Biochemist: The target is a bacterial Post-SET domain-containing protein: MLYPKEYGDDPWFPQAKDFKVVDKNGIEGKGIFCYKSFKKGELLAKIHGEVTQEITQHTLQIDETNHLLDLYFVGYLLHSCNPNVIVDMKNRTVRALRQIKANSFLYMDYASTEDVLYKQFQCSCGSANCRGWIHGKKEKPNNATKTGES

The starting minibinder is: GFAHLSRSQKRGHLALAEFIYENTMRQLAEGEREGMEEEDRRFLEELAREQEAKMRELRRLLQ

The two are predicted to dock like this:
């Protein structure tokens, strides 16, 4: 199990036989590698973490003030504008948004959960529908300032 | 292509391709021993070929 034993022994918690957090080429940081295939709509895992009011690189938003800090699994999900998983923060689940083939990385759309990102960034996902600059769903883009700084 | 990347970036891509290749070959070996759907085998074989091609190109560029 990827989670520490203090989180419990739920068989649906992410399992090391199914997933691994790996460094993805030194440019994009760490990501979640998936060893097995999943069908569209299939449950990948239930998730757990520490509740905090702080937004960090490894938190996912629960509600307007609370965030789930996950340093073992979903805190390392990479962004894609054409994701292959959806994270349901109400039910604390990760499901396949489309077929996921074995030996691929997992991607979510950060705007699907986050009102405000820890840090906005230039997307390199390469998808046809790529939005370019990534920000939370309730904040303005900050890549084009009056000074040209981003 | 990989030709425009820095040497550090090329090494990162090579390490990733090697990781995926090694894991894919392990799954193929397990499938040979325990049984595997033909579609899954074909997918893994294609994935292994793709990673092998990436490794060959990256190793050439890093000479």
């Amino acid at each position: 199990m990827l989670y520490p034993k203090e989180y419990g022994d739920d068989p649906w918690f992410p399992q090391a036989k199914d997933f691994k957090v790996v460094d993805k080429n030194g440019i994009e940081g760490k990501g979640i590698f998936c060893y097995k295939s999943f069908k569209k709509g299939e449950l990948l895992a239930k998730i757990h973490g520490e509740v905090t009011q702080e937004i960090t690189q490894h938190t996912l938003q629960i509600d307007e003030t609370n965030h789930l800090l996950d340093l073992y699994f979903v805190g390392y999900l990479l962004h894609s504008c054409n994701p292959n998983v959806i994270v349901d923060m109400k039910n604390r689940t990760v499901r396949a948004l489309r077929q996921i083939k074995a030996n691929s990385f997992l991607y979510m759309d950060y705007a699907s959960t986050e009102d405000v990102l820890y840090k906005q960034f230039q997307c390199s996902c390469g998808s046809a529908n790529c939005r370019g600059w990534i920000h939370g769903k309730k904040e303005k883009p900050n890549n084009a300032t009056k000074t040209g700084e981003s | 292509g990989f030709a425009h990347l820095s040497r550090s970036q090329k090494r990162g891509h090579l390490a990733l391709a090697e990781f995926i290749y090694e894991n894919t070959m392990r799954q193929l070996a397990e499938g040979e021993r325990e049984g595997m759907e033909e579609e899954d085998r074909r997918f893994l074989e294609e994935l292994a070929r793709e990673q092998e091609a990436k490794m060959r190109e990256l190793r050439r560029l890093l000479q």

Structural biologist: Every structure and effect here is computed rather than measured, by comparing predicted interfaces.

Biochemist: Round one is Q27F, in the binder's first helix. The glutamine hydrogen-bonds to target N103 and the backbone of target Y35. Which binds more strongly, variant or starting design?

Structural biologist: The starting design, by prediction. The variant has no reliable placement, but phenylalanine cannot make those hydrogen bonds, which probably matters.

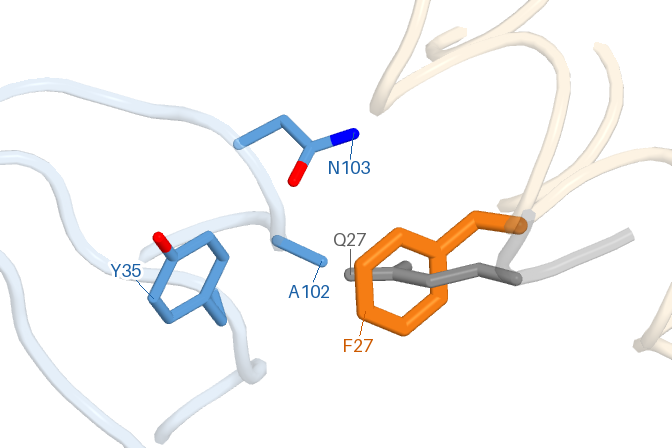
Q27F beside target Y35, A102 and N103, with the old side chain gray, the new one orange and target residues blue. Only one of the repeated predictions is pictured each time, with dashes for its possible hydrogen bonds; the discussion ignores those that don't recur across predictions.

Biochemist: Binder F19, also in helix one, rests against target K20, V22, F33 and Y35. Does F19M favour or disfavour complex formation?

Structural biologist: It is predicted to disfavour it, and the pose is uncertain. Flexible methionine may cover this strand surface less well than a flat ring.

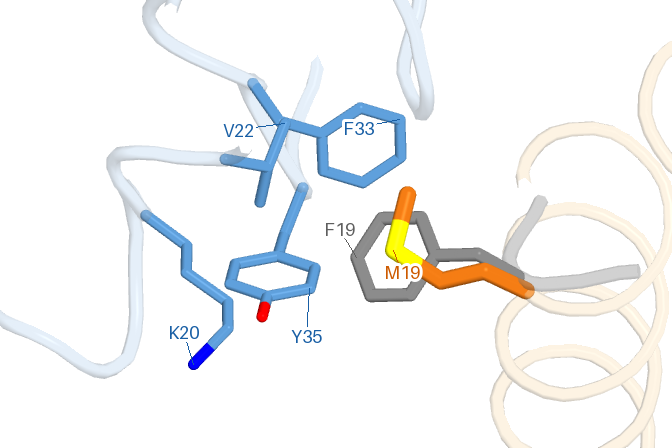
F19M, overlaid on the earlier pose, with target K20, V22, F33 and Y35.

Biochemist: Is binding enhanced by F19L, against that same patch?

Structural biologist: No, predicted binding is diminished, with no dependable pose. Leucine is hydrophobic too, so I suspect the ring's size and shape count.

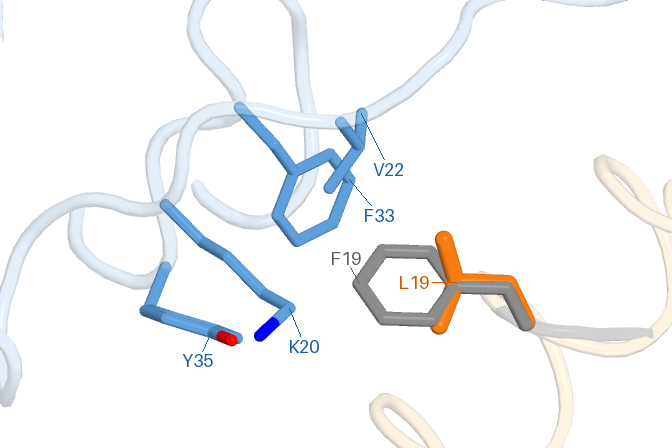
F19L, superimposed on the earlier pose, with target K20, V22, F33 and Y35.

Biochemist: Q9, early in helix one, leans on target loop residue I27. True or false: Q9M changes binding very little.

Structural biologist: False; modelled binding deteriorates. The complex is poorly defined, and the original contact doesn't explain why methionine fares worse beside an isoleucine.

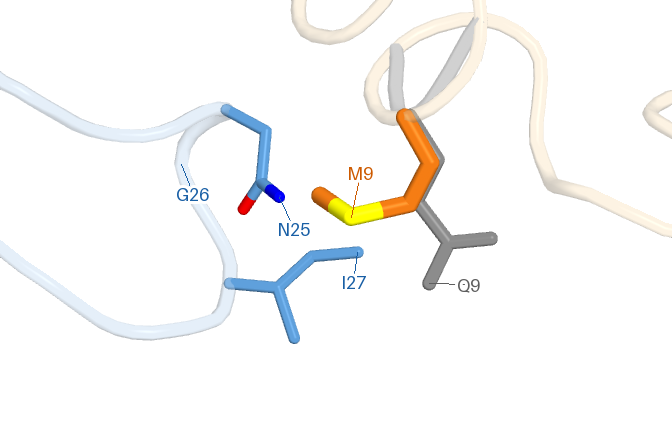
Q9M, placed on the earlier pose, with target N25, G26 and I27.

Biochemist: L16 in helix one sits against target K24 and F105. How does L16V rank against the running best?

Structural biologist: The running best is expected to bind more strongly. The variant's position is uncertain, but valine may be too short, and it suits helices less well.

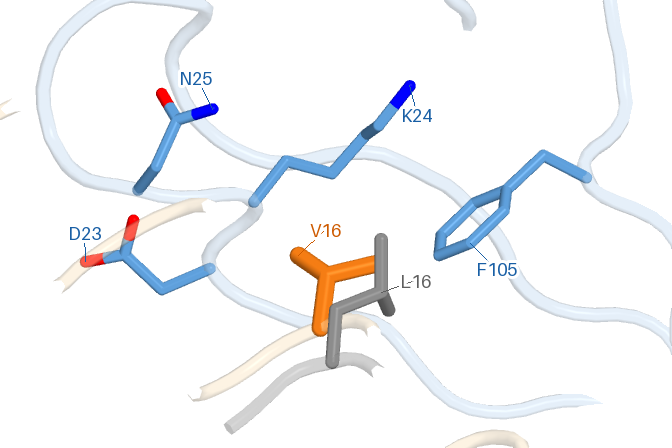
L16V with target D23, K24, N25 and F105.

Biochemist: Does L16Y, facing the same lysine and phenylalanine, favour the complex?

Structural biologist: The prediction disfavours it and offers no trustworthy arrangement. A bulky ring may not fit where leucine does.

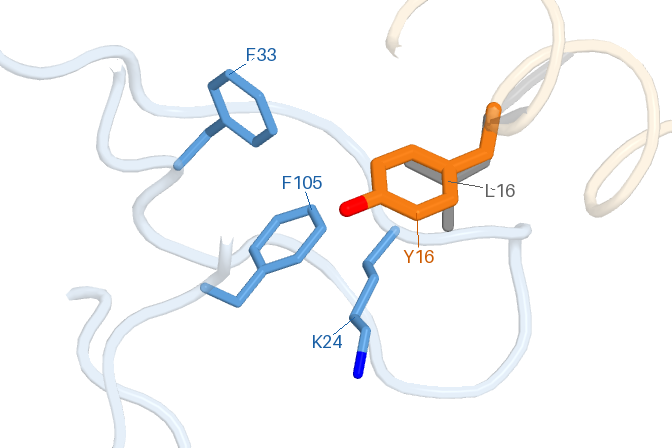
L16Y, overlaid on the earlier pose, with target K24, F33 and F105.

Biochemist: Back to the glutamine bonded to target Y35 and N103. Does Q27R enhance binding?

Structural biologist: No, computed binding drops, and the pose is unresolved. Arginine donates hydrogen bonds, but is longer and charged. Taken with Q27F, this suggests a need for glutamine's particular reach and neutral amide.

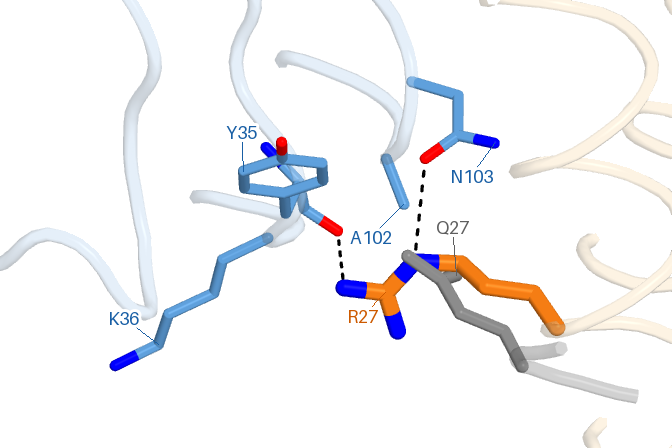
Q27R with target Y35, K36, A102 and N103.

Biochemist: F19H puts a different ring against target K20, V22, F33 and Y35. True or false: binding barely changes.

Structural biologist: False; it weakens in the prediction, without a convincing pose. Histidine is smaller and more polar. Alongside methionine and leucine, it suggests this patch prefers a large nonpolar ring.

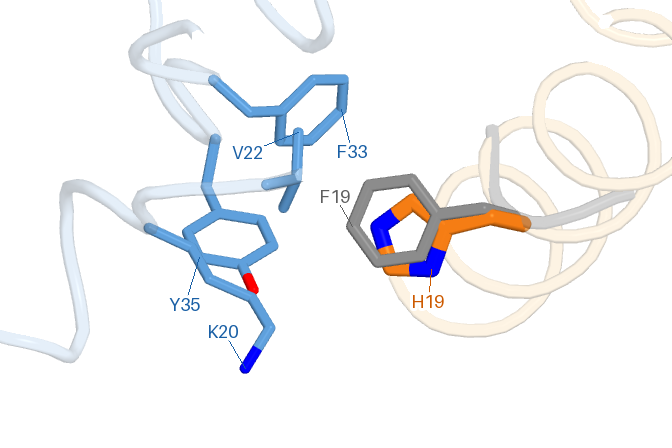
F19H, set on the earlier pose, with target K20, V22, F33 and Y35.

Biochemist: L44, in the binder's second helix, only grazes target N103. Which binds more strongly, L44W or the running best?

Structural biologist: The running best, as modelled. I can't place the variant reliably, though tryptophan might crowd the polar contacts around that asparagine.

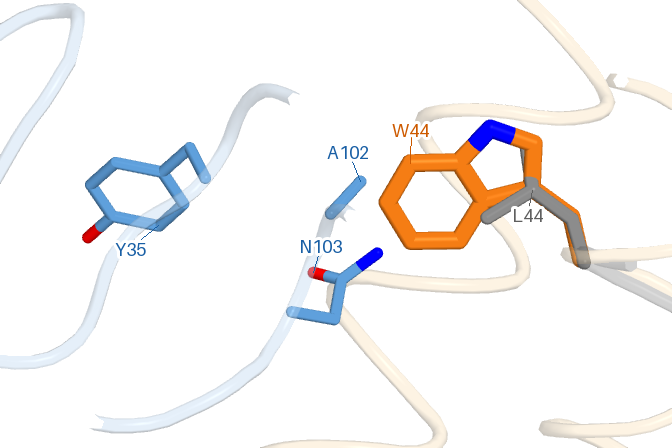
L44W, superimposed on the earlier pose, with target Y35, A102 and N103.

Biochemist: Is the complex favoured by L16F, replacing the leucine against target K24 and F105?

Structural biologist: No, it is predicted to be disfavoured, and the docking is uncertain. Tyrosine's hydroxyl therefore seems not to be the whole problem; leucine's shape may simply fit best.

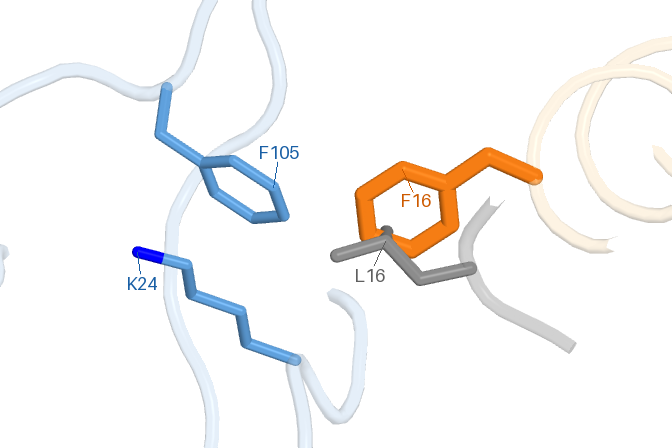
L16F with target K24 and F105.

Biochemist: G12 in helix one just brushes target N25. Is binding enhanced by G12I?

Structural biologist: No, it is expected to diminish, and no clear pose emerges. Perhaps the target loop passes too close to admit a branched side chain.

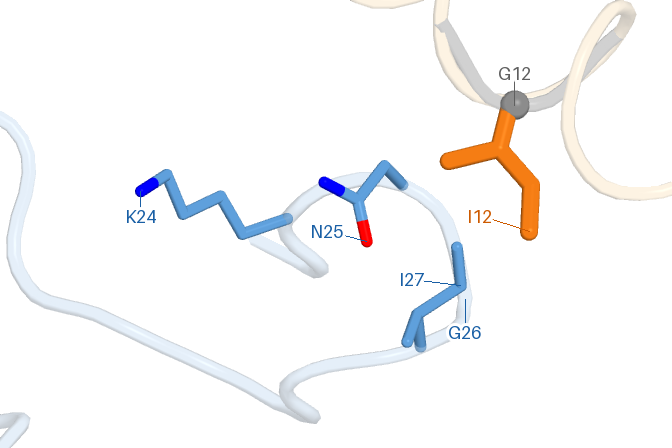
G12I, overlaid on the earlier pose, with target K24, N25, G26 and I27.

Biochemist: Q51 in helix two has no consistent contact with the target. True or false: Q51L changes binding very little.

Structural biologist: False; predicted binding improves, making this the running best. Leucine makes no lasting target contact either, but binder T24 gains a hydrogen bond to target N103. The effect looks indirect, perhaps through how the binder's helices settle together.

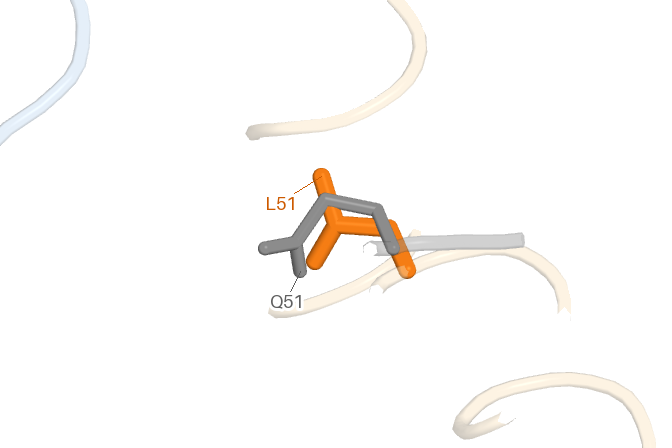
Q51L, with no target residue near enough to be drawn.

Biochemist: With Q51L kept, rank L16K against the running best. The leucine lies against target K24 and F105.

Structural biologist: The running best is predicted to bind far more strongly. The variant has no credible pose. Lysine presumably spoils a snug nonpolar fit, and also brings positive charge near target K24.

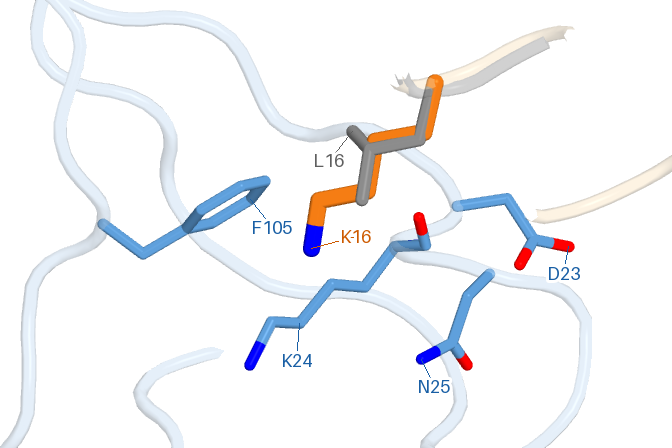
L16K, placed on the earlier pose, with target D23, K24, N25 and F105.

Biochemist: F43 in helix two lies against target K101. Is complex formation favoured or disfavoured by F43H?

Structural biologist: Strongly favoured in the prediction, so it joins Q51L in the running best. Histidine keeps the K101 contact and adds a hydrogen bond to the backbone of target A102. A polar ring probably suits this loop because it can both lie against the lysine and engage the main chain.

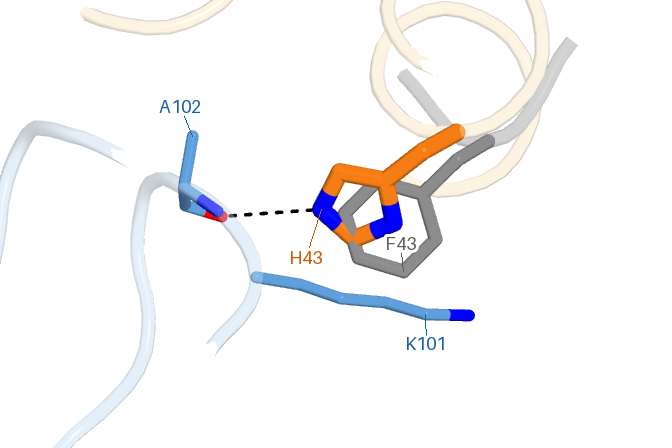
F43H with target K101 and A102.

Biochemist: Binder N23, in helix one, touches target Y35. Does N23S enhance binding?

Structural biologist: Yes, modelled binding is enhanced, and the edit is carried forward. Serine still touches Y35 and now hydrogen-bonds to target N103. Its short side chain likely puts the hydroxyl at a suitable distance.

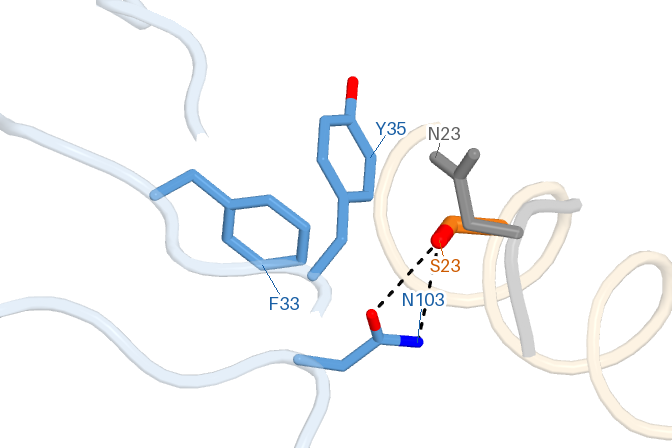
N23S with target F33, Y35 and N103.

Biochemist: I20 in helix one meets target F33. True or false: I20L makes little difference to binding.

Structural biologist: False; predicted binding deteriorates sharply. Leucine still meets F33, but binder E39 in helix two loses its hydrogen bond to target Q99. The different branching may shift how the binder sits, though the local contact doesn't explain so large a drop.

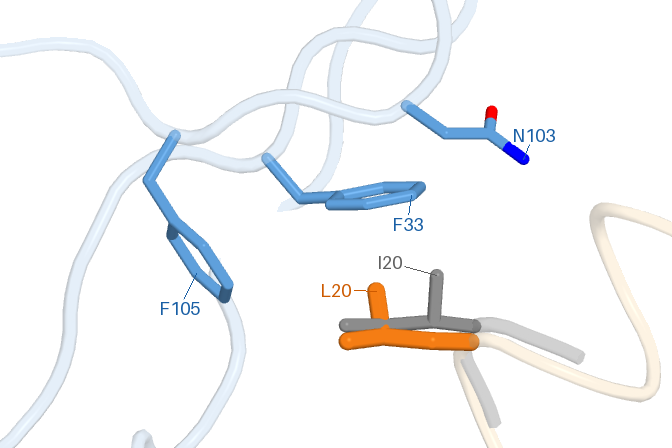
I20L with target F33, N103 and F105.

Biochemist: Binder S23 touches target Y35 and hydrogen-bonds to target N103. How does S23K rank against the running best?

Structural biologist: The running best appears stronger in the prediction. Lysine keeps the Y35 contact but loses the N103 bond, and binder F19 loses touch with Y35. Since serine also outdoes asparagine, this spot probably has room only for something small.

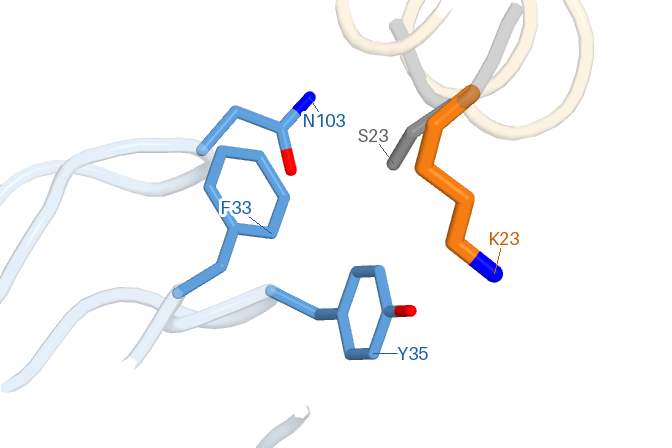
S23K with target F33, Y35 and N103.

Biochemist: Which design is best overall?

Structural biologist: The one carrying N23S+F43H+Q51L. It is predicted to bind far better than the start, with a confidently modelled interface: GFAHLSRSQKRGHLALAEFIYESTMRQLAEGEREGMEEEDRRHLEELARELEAKMRELRRLLQ

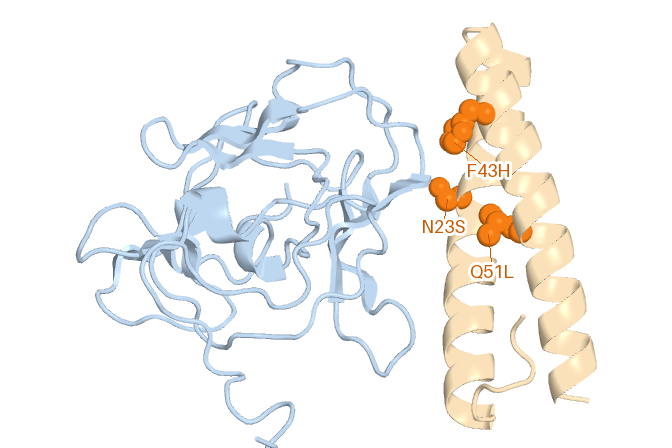
The whole final complex, target pale blue and binder pale orange, with side chains that differ from the start as orange spheres.

Biochemist: So what does this target want from a binder?

Structural biologist: The predictions favour closely fitted nonpolar side chains along helix one: F19 over target K20, V22, F33 and Y35, L16 against target K24 and F105, and I20 against target F33. Binder Q9 meets target I27, and glycine is preferred to isoleucine at binder position 12.

Beside that patch, they favour neutral polar groups. Binder S23, T24 and Q27 hydrogen-bond to target N103, with Q27 also engaging the target's Y35 backbone. From helix two, H43 lies against target K101 and bonds to the A102 backbone, while E39 bonds to target Q99. Leucine at binder position 51 seems to help from outside the interface.

They argue against long positive side chains at binder positions 16, 23 and 27, aromatic rings at 16 and 27, and tryptophan at 44. Even conservative swaps at 9, 16, 19 and 20 lower predicted binding, so shape appears to matter as much as hydrophobicity.